# Review of a helical minibinder against a putative pre-16S rRNA nuclease

The target was a putative pre-16S rRNA nuclease from the Microgenomates group, possibly a single domain of the full protein.

Target sequence: MKILGIDFGLKKIGLALGEGQLAQPFDVLKIKKNPLRILPRLVSLCQQKEVEKIVIGLPETGLVKQIKEFGQELENLSGLPVFFHPETLTTQDALAKMKQAGIRRKARQQKEDACAAALILQDWLDQINV

Starting binder, 68 residues: GLSVKEKYEIEKAKLQAESDRLQEKMAKEKGMSKDDQEMFGATMNILKERQLRAILKKLIREEEEANA

The two are predicted to dock like this:
Amino acid sequence: MKILGIDFGLKKIGLALGEGQLAQPFDVLKIKKNPLRILPRLVSLCQQKEVEKIVIGLPETGLVKQIKEFGQELENLSGLPVFFHPETLTTQDALAKMKQAGIRRKARQQKEDACAAALILQDWLDQINV
Amino acid sequence: GLSVKEKYEIEKAKLQAESDRLQEKMAKEKGMSKDDQEMFGATMNILKERQLRAILKKLIREEEEANA
């Protein structure tokens, strides 16, 4: 089963792919004006990678309405089920452990949001494998 | 049947093989900086270790349920 994980933002969208039991960071897409303009690229990507489900991170505050609107339109255009996964204390703890393991922001790193998407997707995968 | 340890070692080997395959494919991708590749690899190793802990917990729970 192939699953797309998304870390939504107004300027950048982080992407991860899950196949089997592991999420992997995949890519970051830049948004120039309107997040909804990226949707055709995402639909095409889902077709190319044979994605069957989409998981989008949902923060506690901030962009909740925008993320739900984005996810609903992505579901409408792709025909794929979209799940919203809360970015909770568990996600924050995983990011902290990455920092302790020596994963640091460097000036040359441009695709950090893909790693955030992989954390979100892995959290979701862990729940369905219980 | 197999013991919890034997089941775990089978699942660990499968997960390690999956992780190695994915990281090898990622290393062949053009247009990604070394710093981003290193970051992706470190992230995948952390996620693998999380999944191994989850697998072990599941196998222990299943063994306890089978003996109940």

The site lay where a target strand, including Leu22 to Phe26, met the helices carrying Met98, Cys115 and Leu119. Its middle was largely nonpolar, with Arg108 and Lys111 toward one end and Asp123 and Asp126 toward the other. The starting binder laid its second helix along this surface, while its first helix touched the strand.

All structures and binding outcomes here were predictions, with no experimental measurements behind them. Each trial was built on and compared with the best design up to that point, called the template.

## 1. T43S and L47Y

Once T43S and L47Y were in the sequence, predicted affinity was far lower. In the binder's second helix, Thr43 had rested against target Pro25, Met98 and Cys115, and binder Leu47 against target Ala23, Ala118, Leu119 and Gln122. The variant could not be placed reliably. Serine removed a methyl group and tyrosine may have crowded its site, but their effects could not be separated.

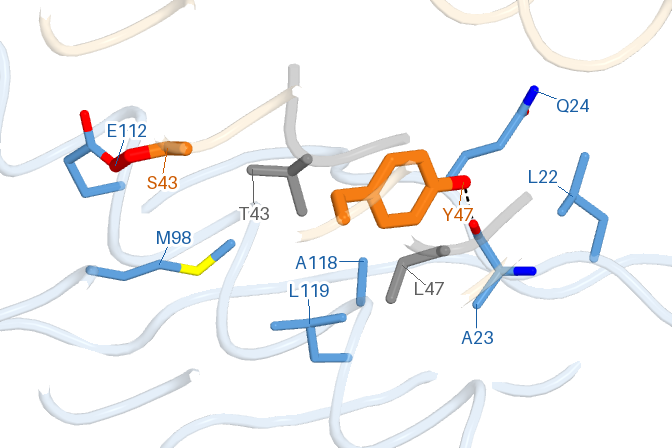
L47Y and T43S, with old side chains in gray, new ones in orange and target residues, including Ala23, Met98 and Leu119, in blue. In every panel, a dashed line is a polar contact in that particular model; the text counts only contacts that most of the models share.

## 2. D36E and M39F

The modelled effect of D36E and M39F on binding was strongly detrimental. Early in the second helix, binder Asp36 had hydrogen-bonded to the backbone of target Gln110 and Lys111, while binder Met39 lay among target Gln109, Lys111, Glu112 and Cys115. No dependable complex emerged. The longer acid may have misplaced its charge, or the rigid ring may have fitted poorly where methionine could bend.

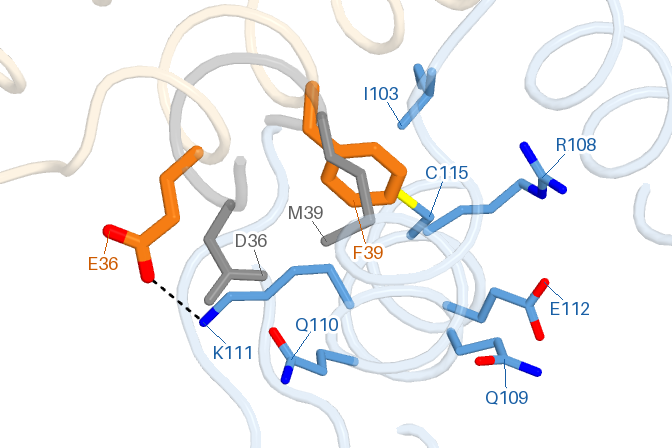
M39F and D36E beside target Gln109, Gln110, Lys111, Glu112 and Cys115.

## 3. D36R and F40A

This trial looked at D36R and F40A, which were predicted to reduce binding greatly. Binder Phe40 had spanned target Pro25 and Phe26 on the strand and Lys111, Ala114 and Cys115 on the helix. The new arrangement was uncertain, but alanine probably left a cavity, and arginine at binder position 36 could have been repelled by target Lys111.

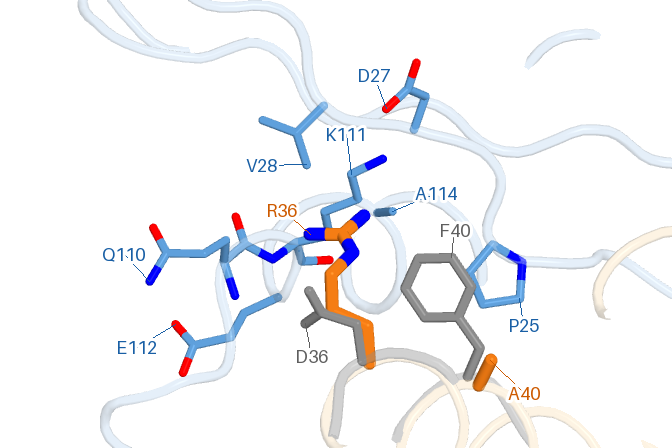
D36R and F40A, laid onto the earlier design's pose, near target Pro25, Lys111 and Ala114.

## 4. E18V and F40W

For E18V and F40W, the computed call was far worse. Glu18, in the binder's first helix, had leaned on target Leu22, and binder Phe40 had filled the space between the target's strand and helix. The model found no convincing fit. Tryptophan may have been too large for that space, although E18V could have contributed.

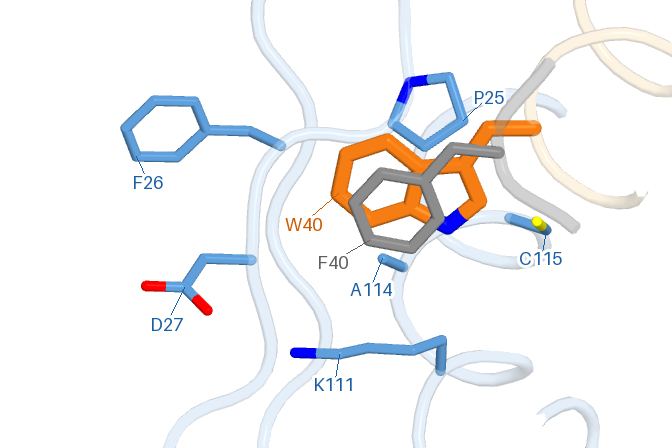
F40W among target Pro25, Phe26, Lys111, Ala114 and Cys115.

## 5. M39D and M44N

With M39D and M44N in place, expected affinity fell sharply. Binder Met39 had lain against target Glu112 and Cys115, among others, and binder Met44 had covered target Gln24 and Pro25. The variant's position was unresolved. Both shorter, polar side chains plausibly gave up nonpolar contact, and the aspartate would have brought a like charge near target Glu112.

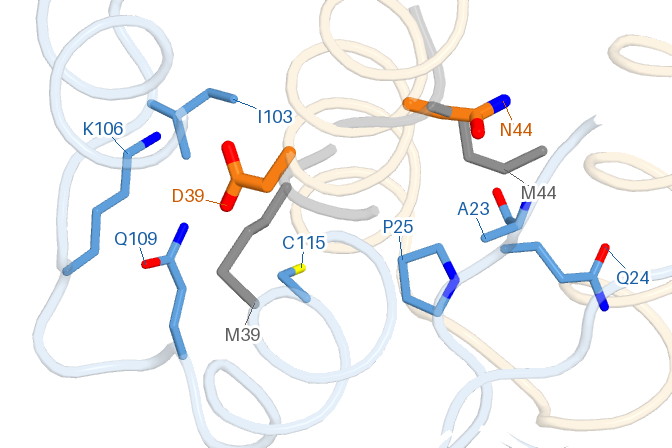
M39D and M44N, laid onto the earlier design's pose, near target Gln24, Pro25, Gln109 and Cys115.

## 6. E18L and E38F

The predicted effect of E18L and E38F on binding was detrimental. Binder Leu18 only grazed target Glu19 and Leu22, whereas the glutamate had rested on the latter. Binder Glu38 had formed a salt bridge with target Lys106, and phenylalanine found no lasting partner. Contacts also shifted elsewhere, but the added hydrophobic surface apparently had little to bury itself against.

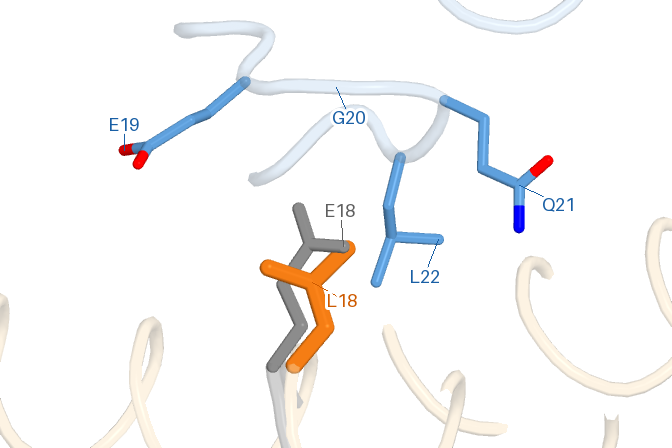
E18L beside target Glu19, Gly20, Gln21 and Leu22.

## 7. F40I and R61Y

Next came F40I and R61Y, and the prediction was much weaker binding. Binder Arg61 had only brushed target Val130, whereas binder Phe40 had sat between target Phe26 and Cys115. Loss of the flat aromatic ring seemed the likelier cause, though there was no trustworthy complex to check this against.

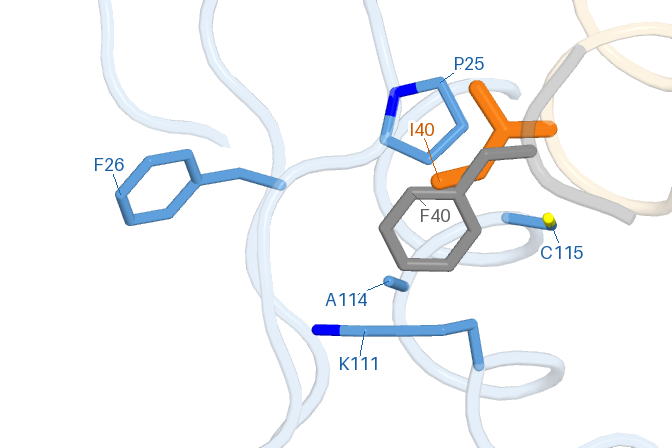
F40I among target Pro25, Phe26, Lys111, Ala114 and Cys115.

## 8. M26Q and L47N

For M26Q and L47N, the computed call was better. Met26, in the binder's first helix, had made no regular contact, but glutamine lay against target Gln24 and hydrogen-bonded to the backbone of target Pro25. Binder Asn47 exchanged much of leucine's packing for hydrogen bonds to the backbone of target Ala23 and Ala118, while still touching target Gln122. The amides seemed to suit backbone groups that nonpolar side chains could not satisfy.

Nearby, binder Glu29 gained a salt bridge with target Lys49 and binder Lys30 bonded to the backbone of target Phe26, although binder Asp36 lost its hydrogen bonds. Neither edit could be credited alone, and both entered the template.

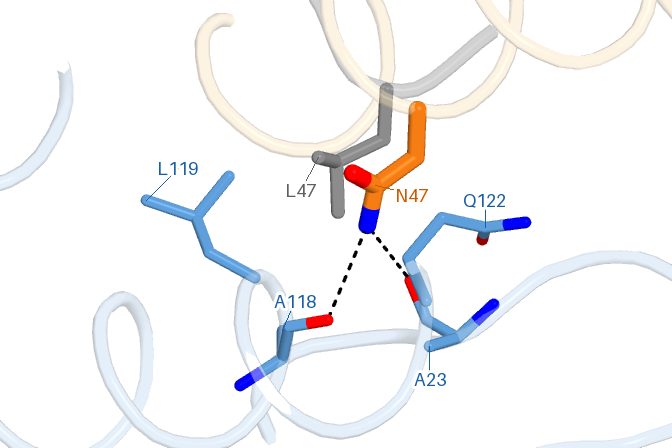
L47N among target Ala23, Ala118, Leu119 and Gln122.

## 9. R21F and I55V

Once R21F and I55V were introduced, predicted affinity was about unchanged. Binder Arg21 had paired with target Glu19, and binder Ile55 had just reached target Gln21. Neither replacement kept a contact. The salt bridge may have mattered little, or new contacts such as binder Ile46 on target Ala94 may have offset it. The edits were not kept.

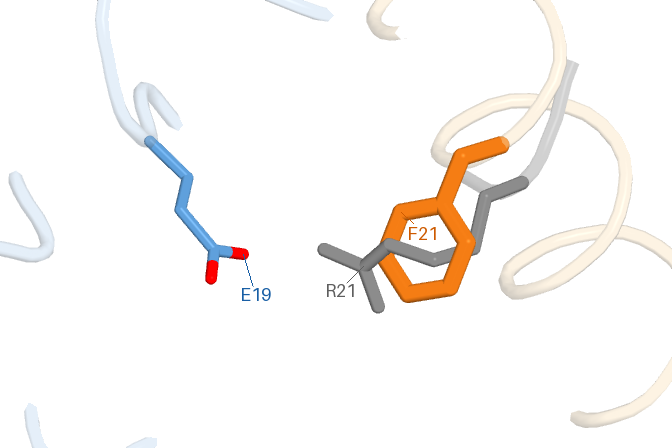
R21F shown with target Glu19.

## 10. D35E and K48E

The modelled effect of D35E and K48E on binding was roughly neutral. Binder Asp35 had formed salt bridges with target Arg105 and Arg108, whereas glutamate merely skimmed target Ala107. Binder position 48 hardly met target Leu22 with either charge. Exposed ion pairs often add little because water competes for them, which may explain the tolerance. The template stood.

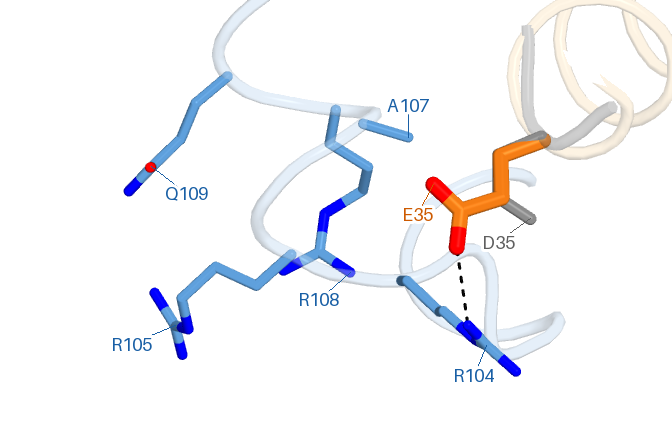
D35E near target Arg105, Ala107 and Arg108.

## 11. T43V and Q51L

This trial examined T43V and Q51L, which were predicted to enhance binding greatly. Binder Val43 kept threonine's contacts with target Pro25, Cys115 and Leu119 and added target Met98. Exchanging a hydroxyl for a methyl probably suited this nonpolar pocket without altering the side chain's shape.

Binder Leu51 stayed on target Gln21, as glutamine had, and also reached target Asp126. Elsewhere, binder Lys25 paired with target Glu19 and binder Ala54 settled on target Val130. The gain belonged to the two edits jointly, and both were carried forward.

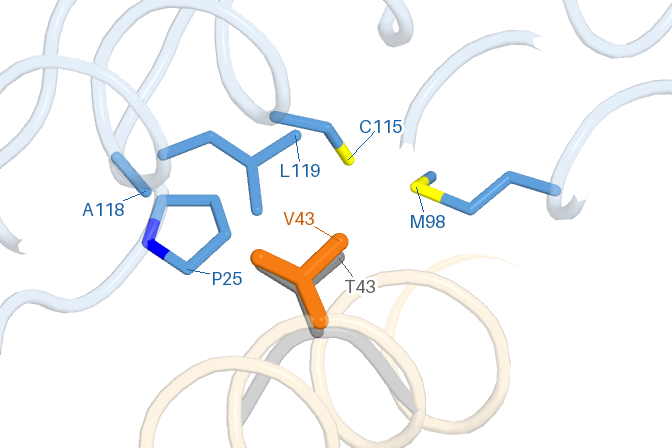
T43V among target Pro25, Met98, Cys115, Ala118 and Leu119.

## 12. D35S and V43I

For D35S and V43I, the computed call was little difference. Binder Ile43 touched the same target residues as valine, suggesting room for one more carbon. Binder Asp35 had no stable partner in this template, and serine only grazed target Ala107. Neither edit was adopted.

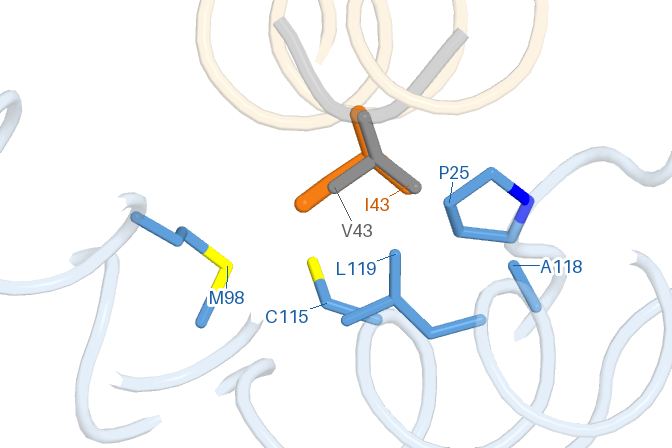
V43I among target Pro25, Met98, Cys115, Ala118 and Leu119.

## 13. I46D and N47Y

With I46D and N47Y in the sequence, expected affinity was far lower. Binder Ile46 had covered target Met98, and binder Asn47 had bridged the backbone of target Ala23 and Ala118. No reliable complex was obtained. A charge against methionine and a bulky ring in place of the amide were both plausible causes, and tyrosine there had also accompanied the loss in trial 1.

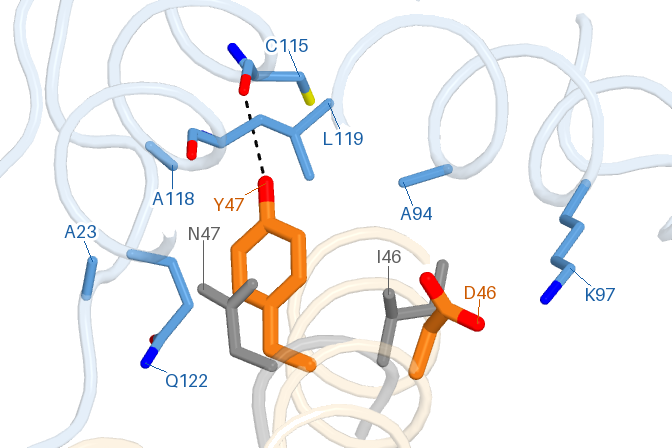
N47Y and I46D near target Ala23, Ala94, Lys97, Ala118 and Gln122.

## 14. E18H and V43S

The predicted effect of E18H and V43S on binding was strongly detrimental. Binder Ser43 kept target Pro25 and Cys115 but lost target Met98 and Leu119. Binder His18 replaced a like-charge approach to target Glu19 with a hydrogen bond to its backbone, while binder Arg21 and Lys25 lost their salt bridges to it. An underfilled, more polar pocket fitted the other results at position 43, but the histidine could not be cleared.

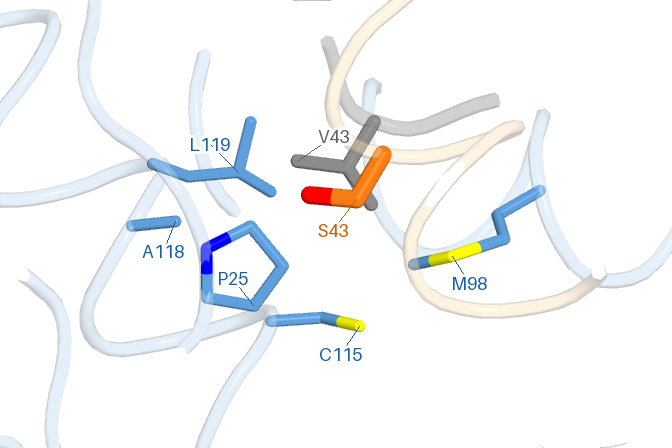
V43S among target Pro25, Met98, Cys115, Ala118 and Leu119.

## 15. K30V and N47V

K30V and N47V were examined next, with a prediction of greatly reduced binding. Binder Lys30 had bonded to the backbone of target Phe26 and paired with target Asp27, whereas valine scarcely reached the surface. Binder Val47 still touched target Gln122 but lost the backbone hydrogen bonds. Both edits removed polar links to the target strand, and either could have driven the loss.

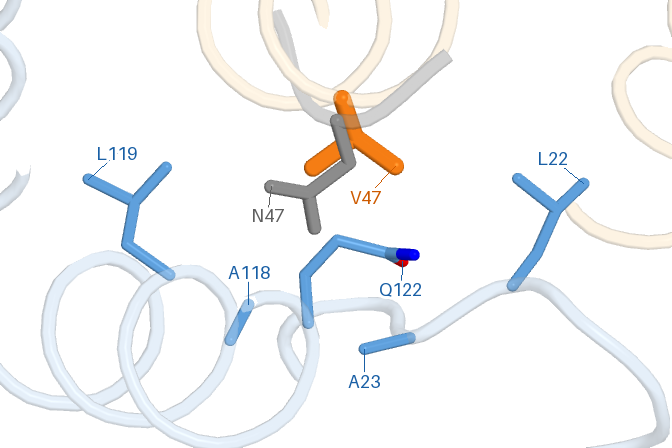
N47V near target Ala23, Ala118, Leu119 and Gln122.

## 16. L22V and R50I

For L22V and R50I, the computed call was far worse. The binder's Leu22 had lain against the target's Glu19 and Leu22, and binder Arg50 had formed a salt bridge with target Asp123. The variant's placement was uncertain. Valine may have been too short, isoleucine could not complement the acidic patch, and both β-branched residues tend to favor helices less than those they replaced.

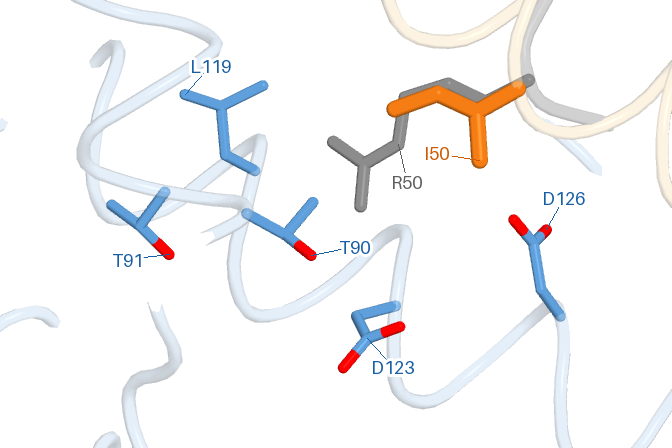
R50I near target Thr90, Thr91, Leu119, Asp123 and Asp126.

## 17. S19V and R21E

Once S19V and R21E were in place, predicted affinity dropped steeply. Binder Val19 rested on target Leu22, which serine had only brushed. Binder Glu21 lost arginine's salt bridge to target Glu19, and binder Leu22 and Lys25 also lost contact with that residue. Since removing the arginine had been tolerated in trial 9, repulsion from the new acid seemed a likelier cause than the missing bridge, though valine may have contributed.

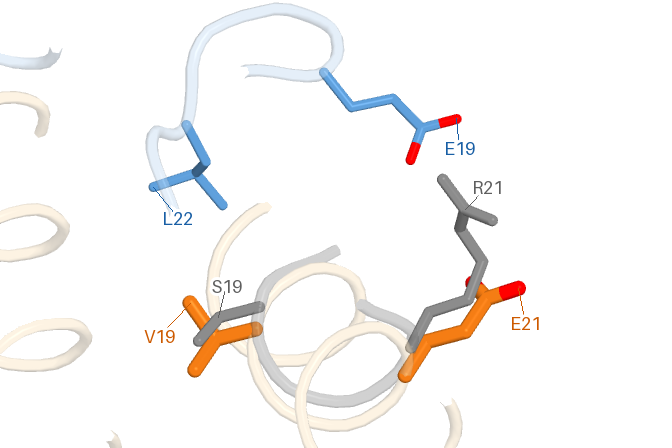
S19V and R21E beside target Glu19 and Leu22.

## The best design and what the target favored

The best design came from trial 11 and carried M26Q, T43V, L47N and Q51L. It was predicted to bind far better than the starting binder, with a confidently modelled interface.

Final sequence: GLSVKEKYEIEKAKLQAESDRLQEKQAKEKGMSKDDQEMFGAVMNINKERLLRAILKKLIREEEEANA

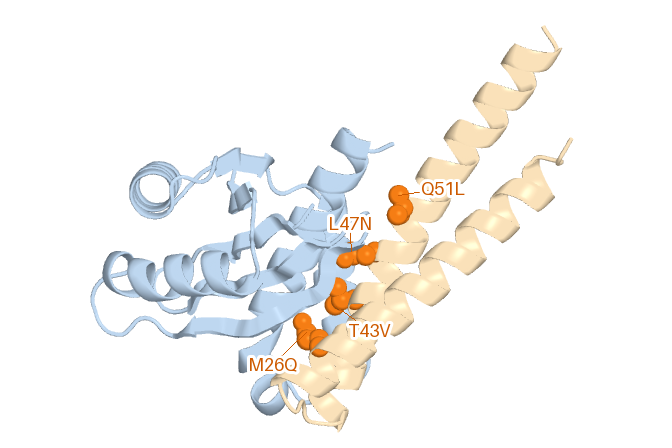
The whole final complex, with the target in pale blue, the binder in pale orange and side chains that differ from the start as orange spheres.

The predictions favored a closely fitted nonpolar core on the binder's second helix: phenylalanine at 40, valine or isoleucine at 43, and Met39, Met44, Ile46 and Leu51 around them. They also favored polar groups wherever target backbone was available, supplied by binder Asn47, Gln26 and Lys30. At the rim, the preferred design placed binder Arg50 opposite target Asp123, and binder Arg21, Leu22 and Lys25 around target Glu19. Binder positions 35, 48 and 55 tolerated the changes tried.

Because edits came in pairs, these preferences remained inferences. With that limit, the predictions argued against resizing the binder's Phe40, against serine at 43 and tyrosine or valine at 47, and against short polar or acidic residues at 39, 44 and 46. They also disfavored an acid at binder position 21 and the exchange of Lys30 or Arg50 for branched nonpolar side chains.